Interviewer: A methionine on the target, Protein GrpE from Tremblaya princeps, touches both helices of our starting minibinder. Here are the sequences.

Target: MRATSDSMGGVGQSHATNAEGYVWRDVGVRGRIADLECMLSRARSDAEGARRRYDDGAAKLRLFSSEDMIRQVLPVMDNIERSLQDDTGAGMREGVEQTGRQLRAMLHRNGIDVIYPKDEMFDPRLHQAVEVVEAEGADGMVVSVLQKGYRLHDRVLRPAMVVVSKGRNVRPQIP

Starting binder: SFEEMLSEFKEFLAKLEKRKKEAEKELAASSSKKDIARLKKAIEYYTPIIDSIKPVIASLEERIAALNS

Predicted structure:
């Protein structure tokens, strides 16, 4: 610090050592600047490292929690169910049944539940009515399930495709 | 995990492909009308399931590779 401003009046820079010299004060300021530059460099390095760790963690969460991967499993479940509806020999059927049970358990461990509302009331949040038939019983009952639905916790991945009943009242009455 | 899912799907595929391949081999050697009908039915039973598993395995392998890169 050689500034003689009012020169030396920049008072906050003065050091009260008995061996005062411009070189000594100059070295002190340069030492402080070097310390601050090191601290800044380390802080930038730490911040960049933290950002990389955050980005890596977020990418892994998306890949491990990917709804799109689970949606690709659903056709496998559909084909298993279609095959099990056929009248086949017990040995062939049992192997497919075992695979189906293991897949369902795997889906359940990943938070996926089956929507199979046979003989339940139609719920438009979980079901899609693709056909209405006249049947005995209450209006709006699910009489058959054409394709199972699946949900991830509270999120519907695919609604169940169902056939619903229309009550036997053939004279629709407007209220 | 995806790695556990991949291992399970590979096991499923291997079991079903083995059964399908055994049926195809037996079909090629068979002359009985009843056996031919049974074997064709077995092949039709496994084929759609096998075909739907293969893309799942490929997708799992891609995701696992992306996670490890």
């Amino acid at each position: 610090m050689r500034a003689t401003s009012d020169s030396m009046g920049g008072v906050g820079q003065s050091h009260a050592t008995n061996a005062e010299g411009y070189v000594w004060r100059d070295v002190g300021v340069r030492g402080r600047i070097a310390d601050l530059e090191c601290m800044l460099s380390r802080a930038r390095s730490d911040a960049e490292g933290a950002r990389r760790r955050y980005d890596d963690g977020a990418a892994k969460l998306r890949l491990f929690s990917s709804e799109d991967m689970i949606r690709q499993v659903l056709p496998v479940m559909d084909n298993i169910e279609r095959s099990l509806q056929d009248d086949t020999g017990a040995g062939m059927r049992e192997g497919v049944e075992q695979t189906g049970r293991q897949l369902r358990a795997m889906l359940h461990r990943n938070g996926i539940d089956v929507i199979y509302p046979k003989d339940e009331m139609f719920d438009p949040r979980l079901h899609q009515a693709v056909e209405v038939v006249e049947a005995e019983g209450a209006d709006g009952m699910v009489v058959s399930v054409l394709q199972k639905g699946y949900r991830l916790h509270d999120r519907v991945l695919r609604p169940a495709m169902v056939v619903v009943s229309k009550g036997r009242n053939v004279r629709p009455q407007i209220p | 995990s995806f790695e556990e899912m991949l291992s399970e799907f590979k096991e499923f595929l291997a079991k079903l492909e083995k059964r399908k391949k055994e049926a195809e081999k037996e079909l090629a050697a068979s002359s009985s009308k009843k056996d031919i009908a049974r074997l064709k039915k077995a092949i039709e039973y496994y084929t759609p399931i096998i075909d739907s598993i293969k893309p799942v395995i490929a997708s799992l392998e891609e995701r696992i590779a992306a996670l490890n890169s």

What surrounds that methionine?

Designer: It is the target's M69, at one end of a largely hydrophobic helical surface that runs past V73, V76, L103 and M106 toward M92 and a polar loop. All structures and outcomes here are model predictions, so experiments might show different binding effects.

Interviewer: The first mutant is R19K/E44S. The binder's R19 grazes the target's G95, and E44 has no lasting contact. What happens?

Designer: The modelled interface improves, making this the incumbent. Neither new residue holds a steady contact, but the binder's Y45 gains a hydrogen bond to the target's D86 while losing its backbone bond to S83 and its packing on R93 and V96. The benefit may be indirect, and neither substitution can be credited alone.

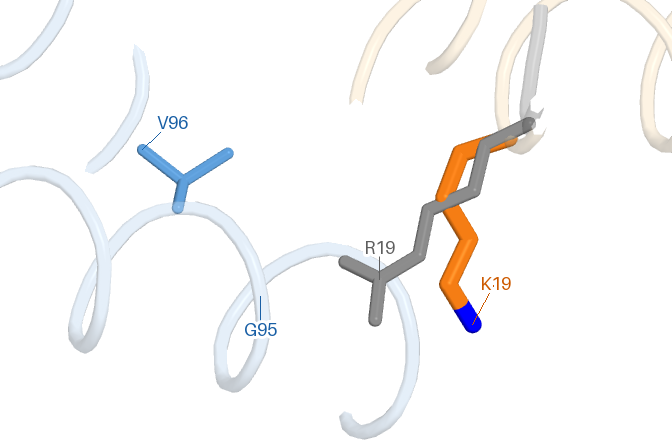
R19K is shown near the target's G95 and V96, with the old side chain gray, the new one orange and target residues blue. Dashes in these pictures mark polar contacts in a single prediction; the discussion ignores those that don't recur across predictions.

Interviewer: What about R38Q, at an arginine with no stable target contact?

Designer: The modelled interface is essentially unchanged, so the incumbent stays. Glutamine only brushes the target's M92, probably too lightly to matter.

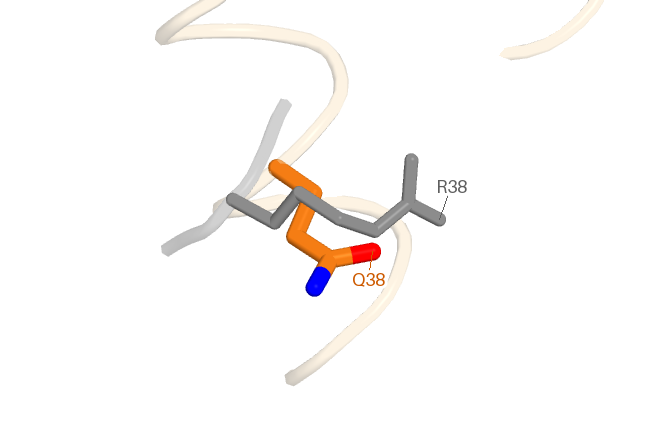
R38Q is shown with no target residue near enough to draw.

Interviewer: E8F replaces a glutamate that rests on the target's M106 and forms a salt bridge with R109.

Designer: That is expected to reduce affinity. The ring reaches the target's T99, Q102, L103 and M106, and the binder's E4 takes over the salt bridge. However, the binder's F12 leaves Q102 and L103 for I80, and I49 loses V96. The added bulk seems to displace existing packing.

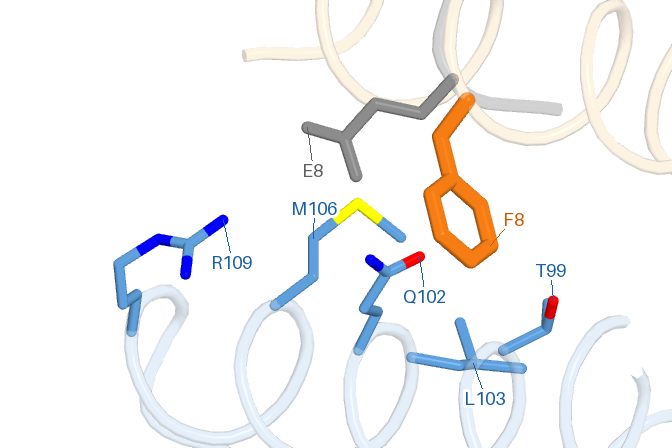
E8F is shown with the target's T99, Q102, L103, M106 and R109.

Interviewer: Next is F2L/Y45F/I53S. F2 touches the target's F64 and M69, Y45 lies against S83, T88 and M92 and bonds to D86, and I53 meets V76.

Designer: The modelled interface deteriorates sharply, and the binder shifts. L2 moves to the target's R62, L63 and S66, F45 loses D86, and S53 hardly reaches V76. Removing a hydrogen-bonding group and shrinking two hydrophobic side chains could each contribute.

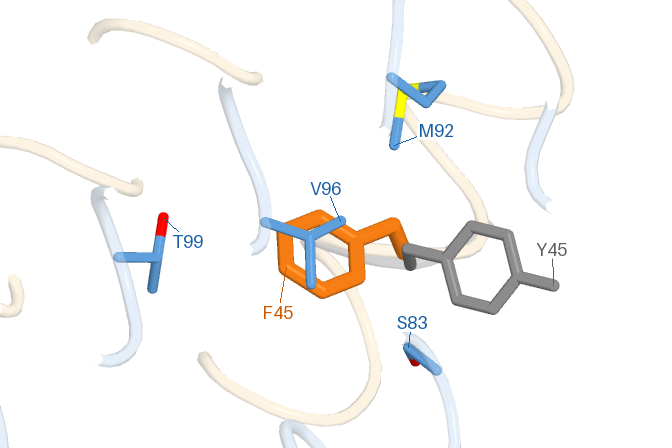
Y45F is shown with the target's S83, M92, V96 and T99, the old binder overlaid on the new pose.

Interviewer: And S59L/R63L? Both original residues lean on the target's M69, and S59 hydrogen-bonds to Q72.

Designer: A large reduction in affinity is expected. L59 touches both target residues but cannot make that bond, L63 on the binder turns to the target's S65, and the binder's V56 loses M69. Extra hydrophobicity apparently does not repay those losses.

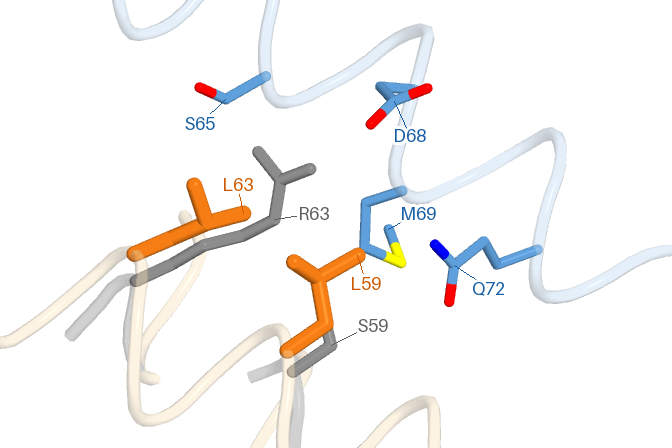
R63L and S59L are shown with the target's S65, D68, M69 and Q72.

Interviewer: In K41P/P48L, the lysine starts against the target's T88, and the proline's backbone bonds to N79.

Designer: Here the modelled interface deteriorates badly. P41 has no steady contact, and L48 touches N79 without the bond. A new proline may also disturb the second helix, since it lacks the amide hydrogen that helical bonding uses.

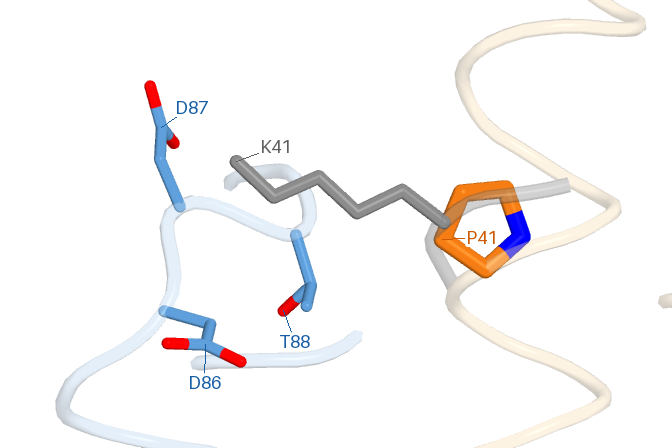
K41P is shown beside the target's D86, D87 and T88.

Interviewer: How does R63V fare, again replacing the arginine against the target's M69?

Designer: It is expected to reduce affinity. Valine touches the target's F64 instead, and the binder's F2 also loses M69. A short, branched side chain probably cannot match the reach of arginine's long stem.

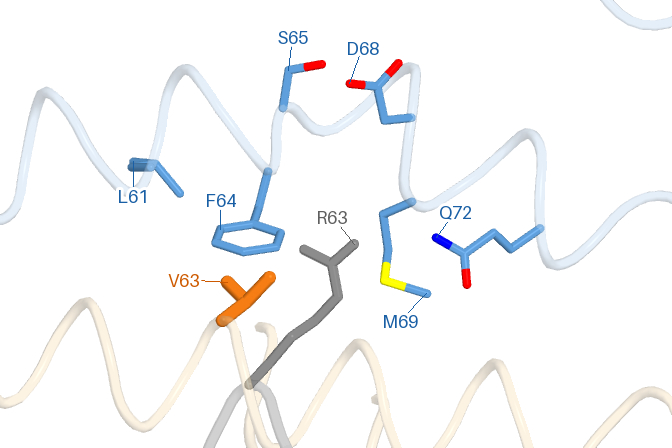
R63V is shown with the target's L61, F64, S65, D68, M69 and Q72.

Interviewer: And R63P, at that same contact?

Designer: The modelled interface deteriorates. Proline finds no lasting partner, and the binder's V56 and S59 both lose the target's M69, although M5 gains it. Every replacement tried here gives up arginine's contact with M69, a plausible shared cost, and proline may also distort the helix.

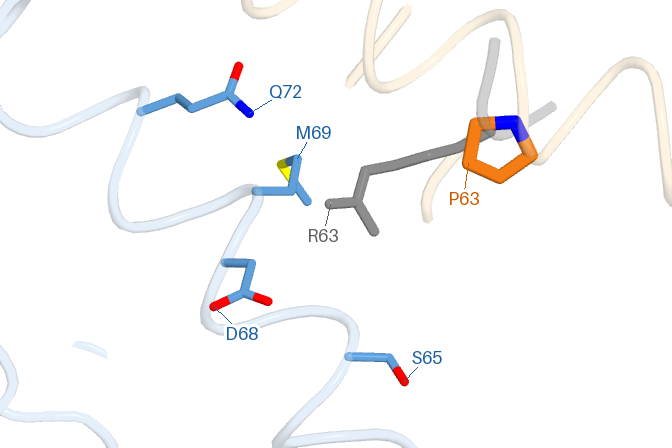
R63P is shown with the target's S65, D68, M69 and Q72.

Interviewer: S59V changes just the serine that touches the target's M69 and bonds to Q72.

Designer: Affinity is expected to fall. Valine keeps M69 but loses Q72, and the binder's R63 slips off M69. Like leucine, valine has no hydroxyl, which suggests that this position benefits from a small hydrogen-bonding side chain.

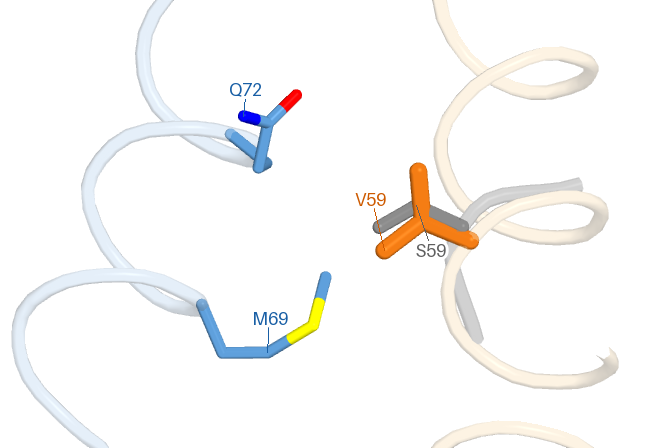
S59V is shown with the target's M69 and Q72.

Interviewer: Consider I49N/S52Y/V56W. I49 sits against the target's N79, I80 and V96. S52 touches V76 and bonds to N79, while V56 meets M69, Q72 and V73.

Designer: The modelled interface deteriorates severely, and the binder cannot be placed reliably. There are no trustworthy new contacts to read, but large rings may crowd this closely fitted stretch, while asparagine removes hydrophobic surface.

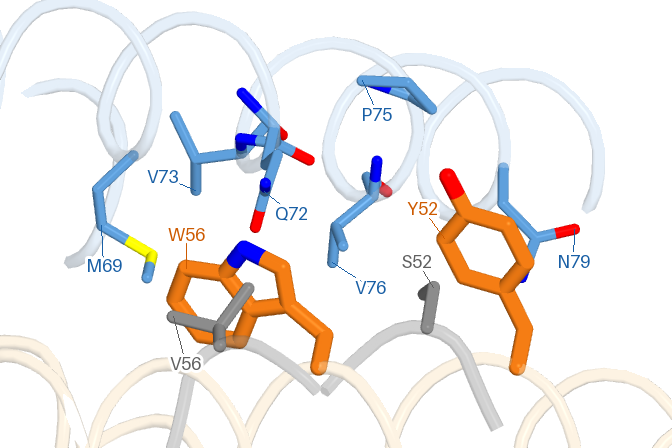
V56W and S52Y are shown with the target's M69, Q72, V73, P75, V76 and N79.

Interviewer: What of Y46W/L67I? Y46 covers the target's M92 and V96, and L67 touches F64.

Designer: This pair is expected to reduce affinity. Tryptophan retains only M92, and isoleucine has no steady contact. Both keep their general chemistry, so altered shape is a likely cause.

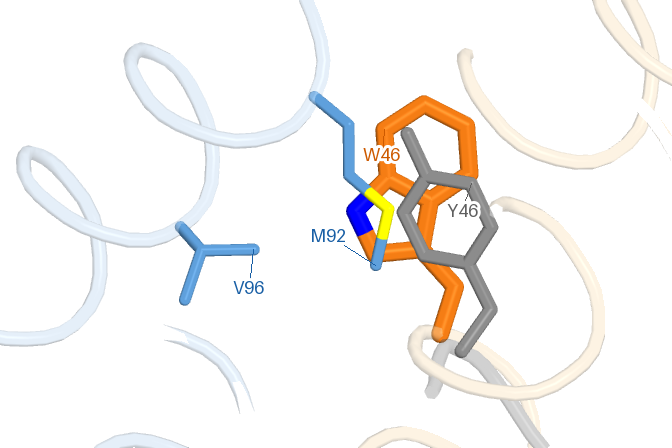
Y46W is shown with the target's M92 and V96.

Interviewer: Then F9L/I53E, where F9 nestles against the target's V73, L103 and M106, and I53 against V76.

Designer: Expected affinity drops steeply, with no dependable binding arrangement. Leucine may underfill the ring's space, and glutamate would bring charge against a hydrophobic surface. Both mutants that make position 53 polar fare poorly, though neither isolates it.

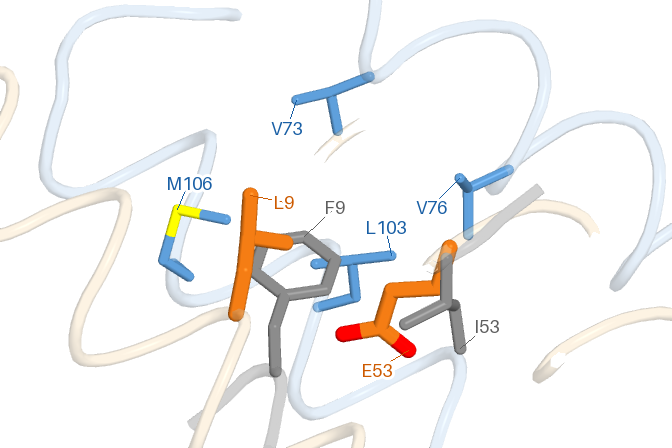
F9L and I53E are shown with the target's V73, V76, L103 and M106.

Interviewer: How about F2M/S52A/V56T? F2 touches the target's F64 and M69, S52 meets V76 and bonds to N79, and V56 contacts M69, Q72 and V73.

Designer: The modelled interface deteriorates greatly, leaving the binder's position uncertain. Alanine cannot make serine's bond, threonine adds polarity beside hydrophobic residues, and methionine gives up the ring. Any of these might be responsible.

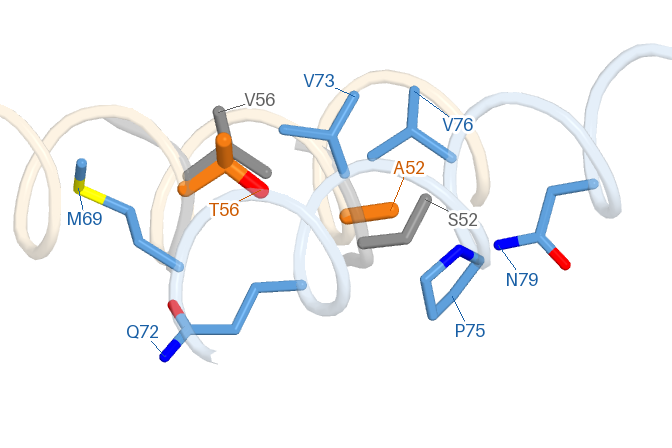
V56T and S52A are shown with the target's M69, Q72, V73, P75, V76 and N79.

Interviewer: Y45N replaces the tyrosine that touches the target's S83, T88 and M92 and bonds to D86.

Designer: This is expected to enhance affinity, and it becomes the incumbent. Asparagine keeps S83 and the D86 bond. The binder's K41 now forms a salt bridge with D86, R38 reaches T88, and A23 meets M92. A smaller side chain may let the target's loop settle closer while preserving a bond that phenylalanine could not make.

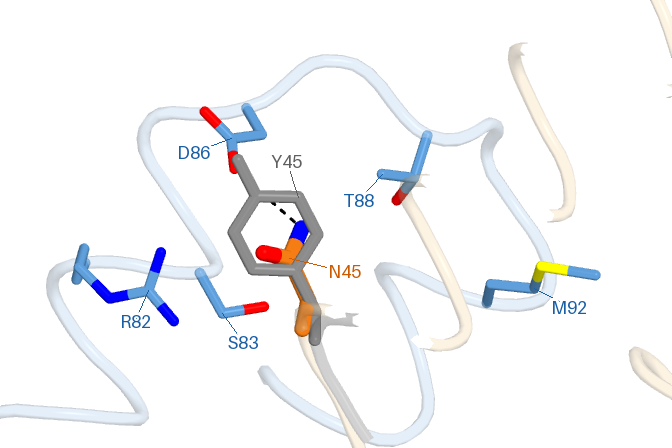
Y45N is shown with the target's R82, S83, D86, T88 and M92.

Interviewer: And F12Q/R38Q/K41L? F12 lies on the target's T99, Q102 and L103, R38 touches T88, and K41 meets T88 and pairs with D86.

Designer: The modelled interface improves, giving a new incumbent. Q12 keeps the ring's partners and adds a hydrogen bond to T99. Q38 touches T88 and G89, and L41 rests on D86 and T88 without the salt bridge. The binder's S1 and M5 gain the target's N110, though E8 loses R109 and F2 loses F64. Glutamine plausibly suits the partly polar patch around T99, but the credit belongs to the group. R38Q alone made no clear difference in an earlier background.

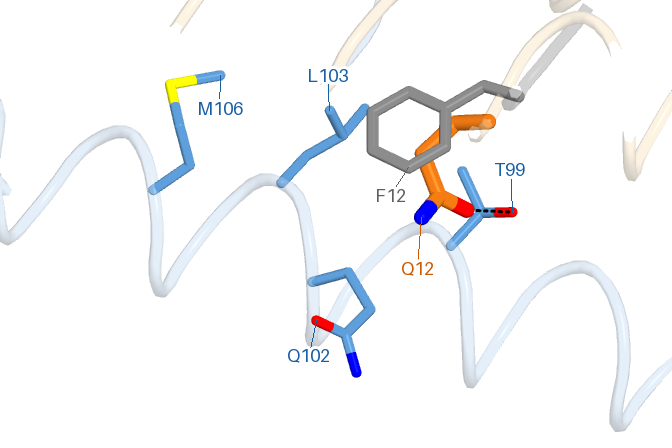
F12Q is shown with the target's T99, Q102, L103 and M106.

Interviewer: Which design comes out best overall?

Designer: That one, carrying F12Q/R19K/R38Q/K41L/E44S/Y45N. Its interface is confidently modelled, and it is expected to enhance affinity greatly over the start.

Final binder: SFEEMLSEFKEQLAKLEKKKKEAEKELAASSSKKDIAQLKLAISNYTPIIDSIKPVIASLEERIAALNS

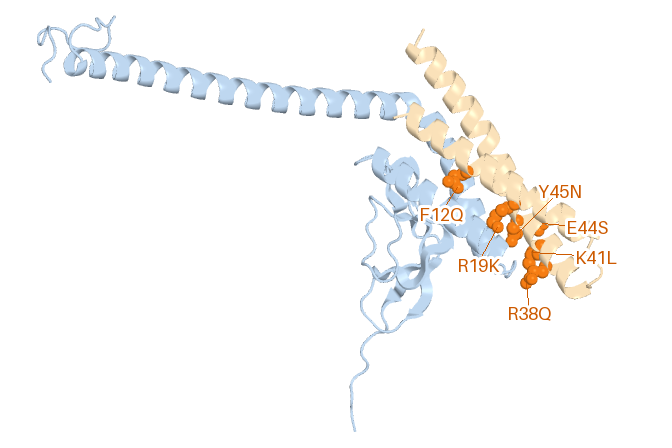
The final complex shows the target in pale blue and the binder in pale orange, with side chains that differ from the start as orange spheres.

Interviewer: So what does this target want from a binder?

Designer: The predictions favor a hydrophobic center: the binder's F9 against the target's V73, L103 and M106, I49 against I80 and V96, I53 against V76, and V56 against V73. The binder's F2 and L60 cover the target's M69, and Y46 covers M92 and V96. Much of that evidence comes from combined substitutions, so individual roles remain uncertain.

Around that center, they favor compact hydrogen-bonding side chains: the binder's N45 for the target's D86, S52 for N79, S59 for Q72 and, more tentatively, Q12 for T99. They also favor keeping the binder's P48, whose backbone bonds to N79, and the long R63, which ends up against the target's S66. They disfavor large rings at binder positions 8, 52 and 56, polar replacements in the center, hydrophobic replacements for S59, and new prolines in the second helix.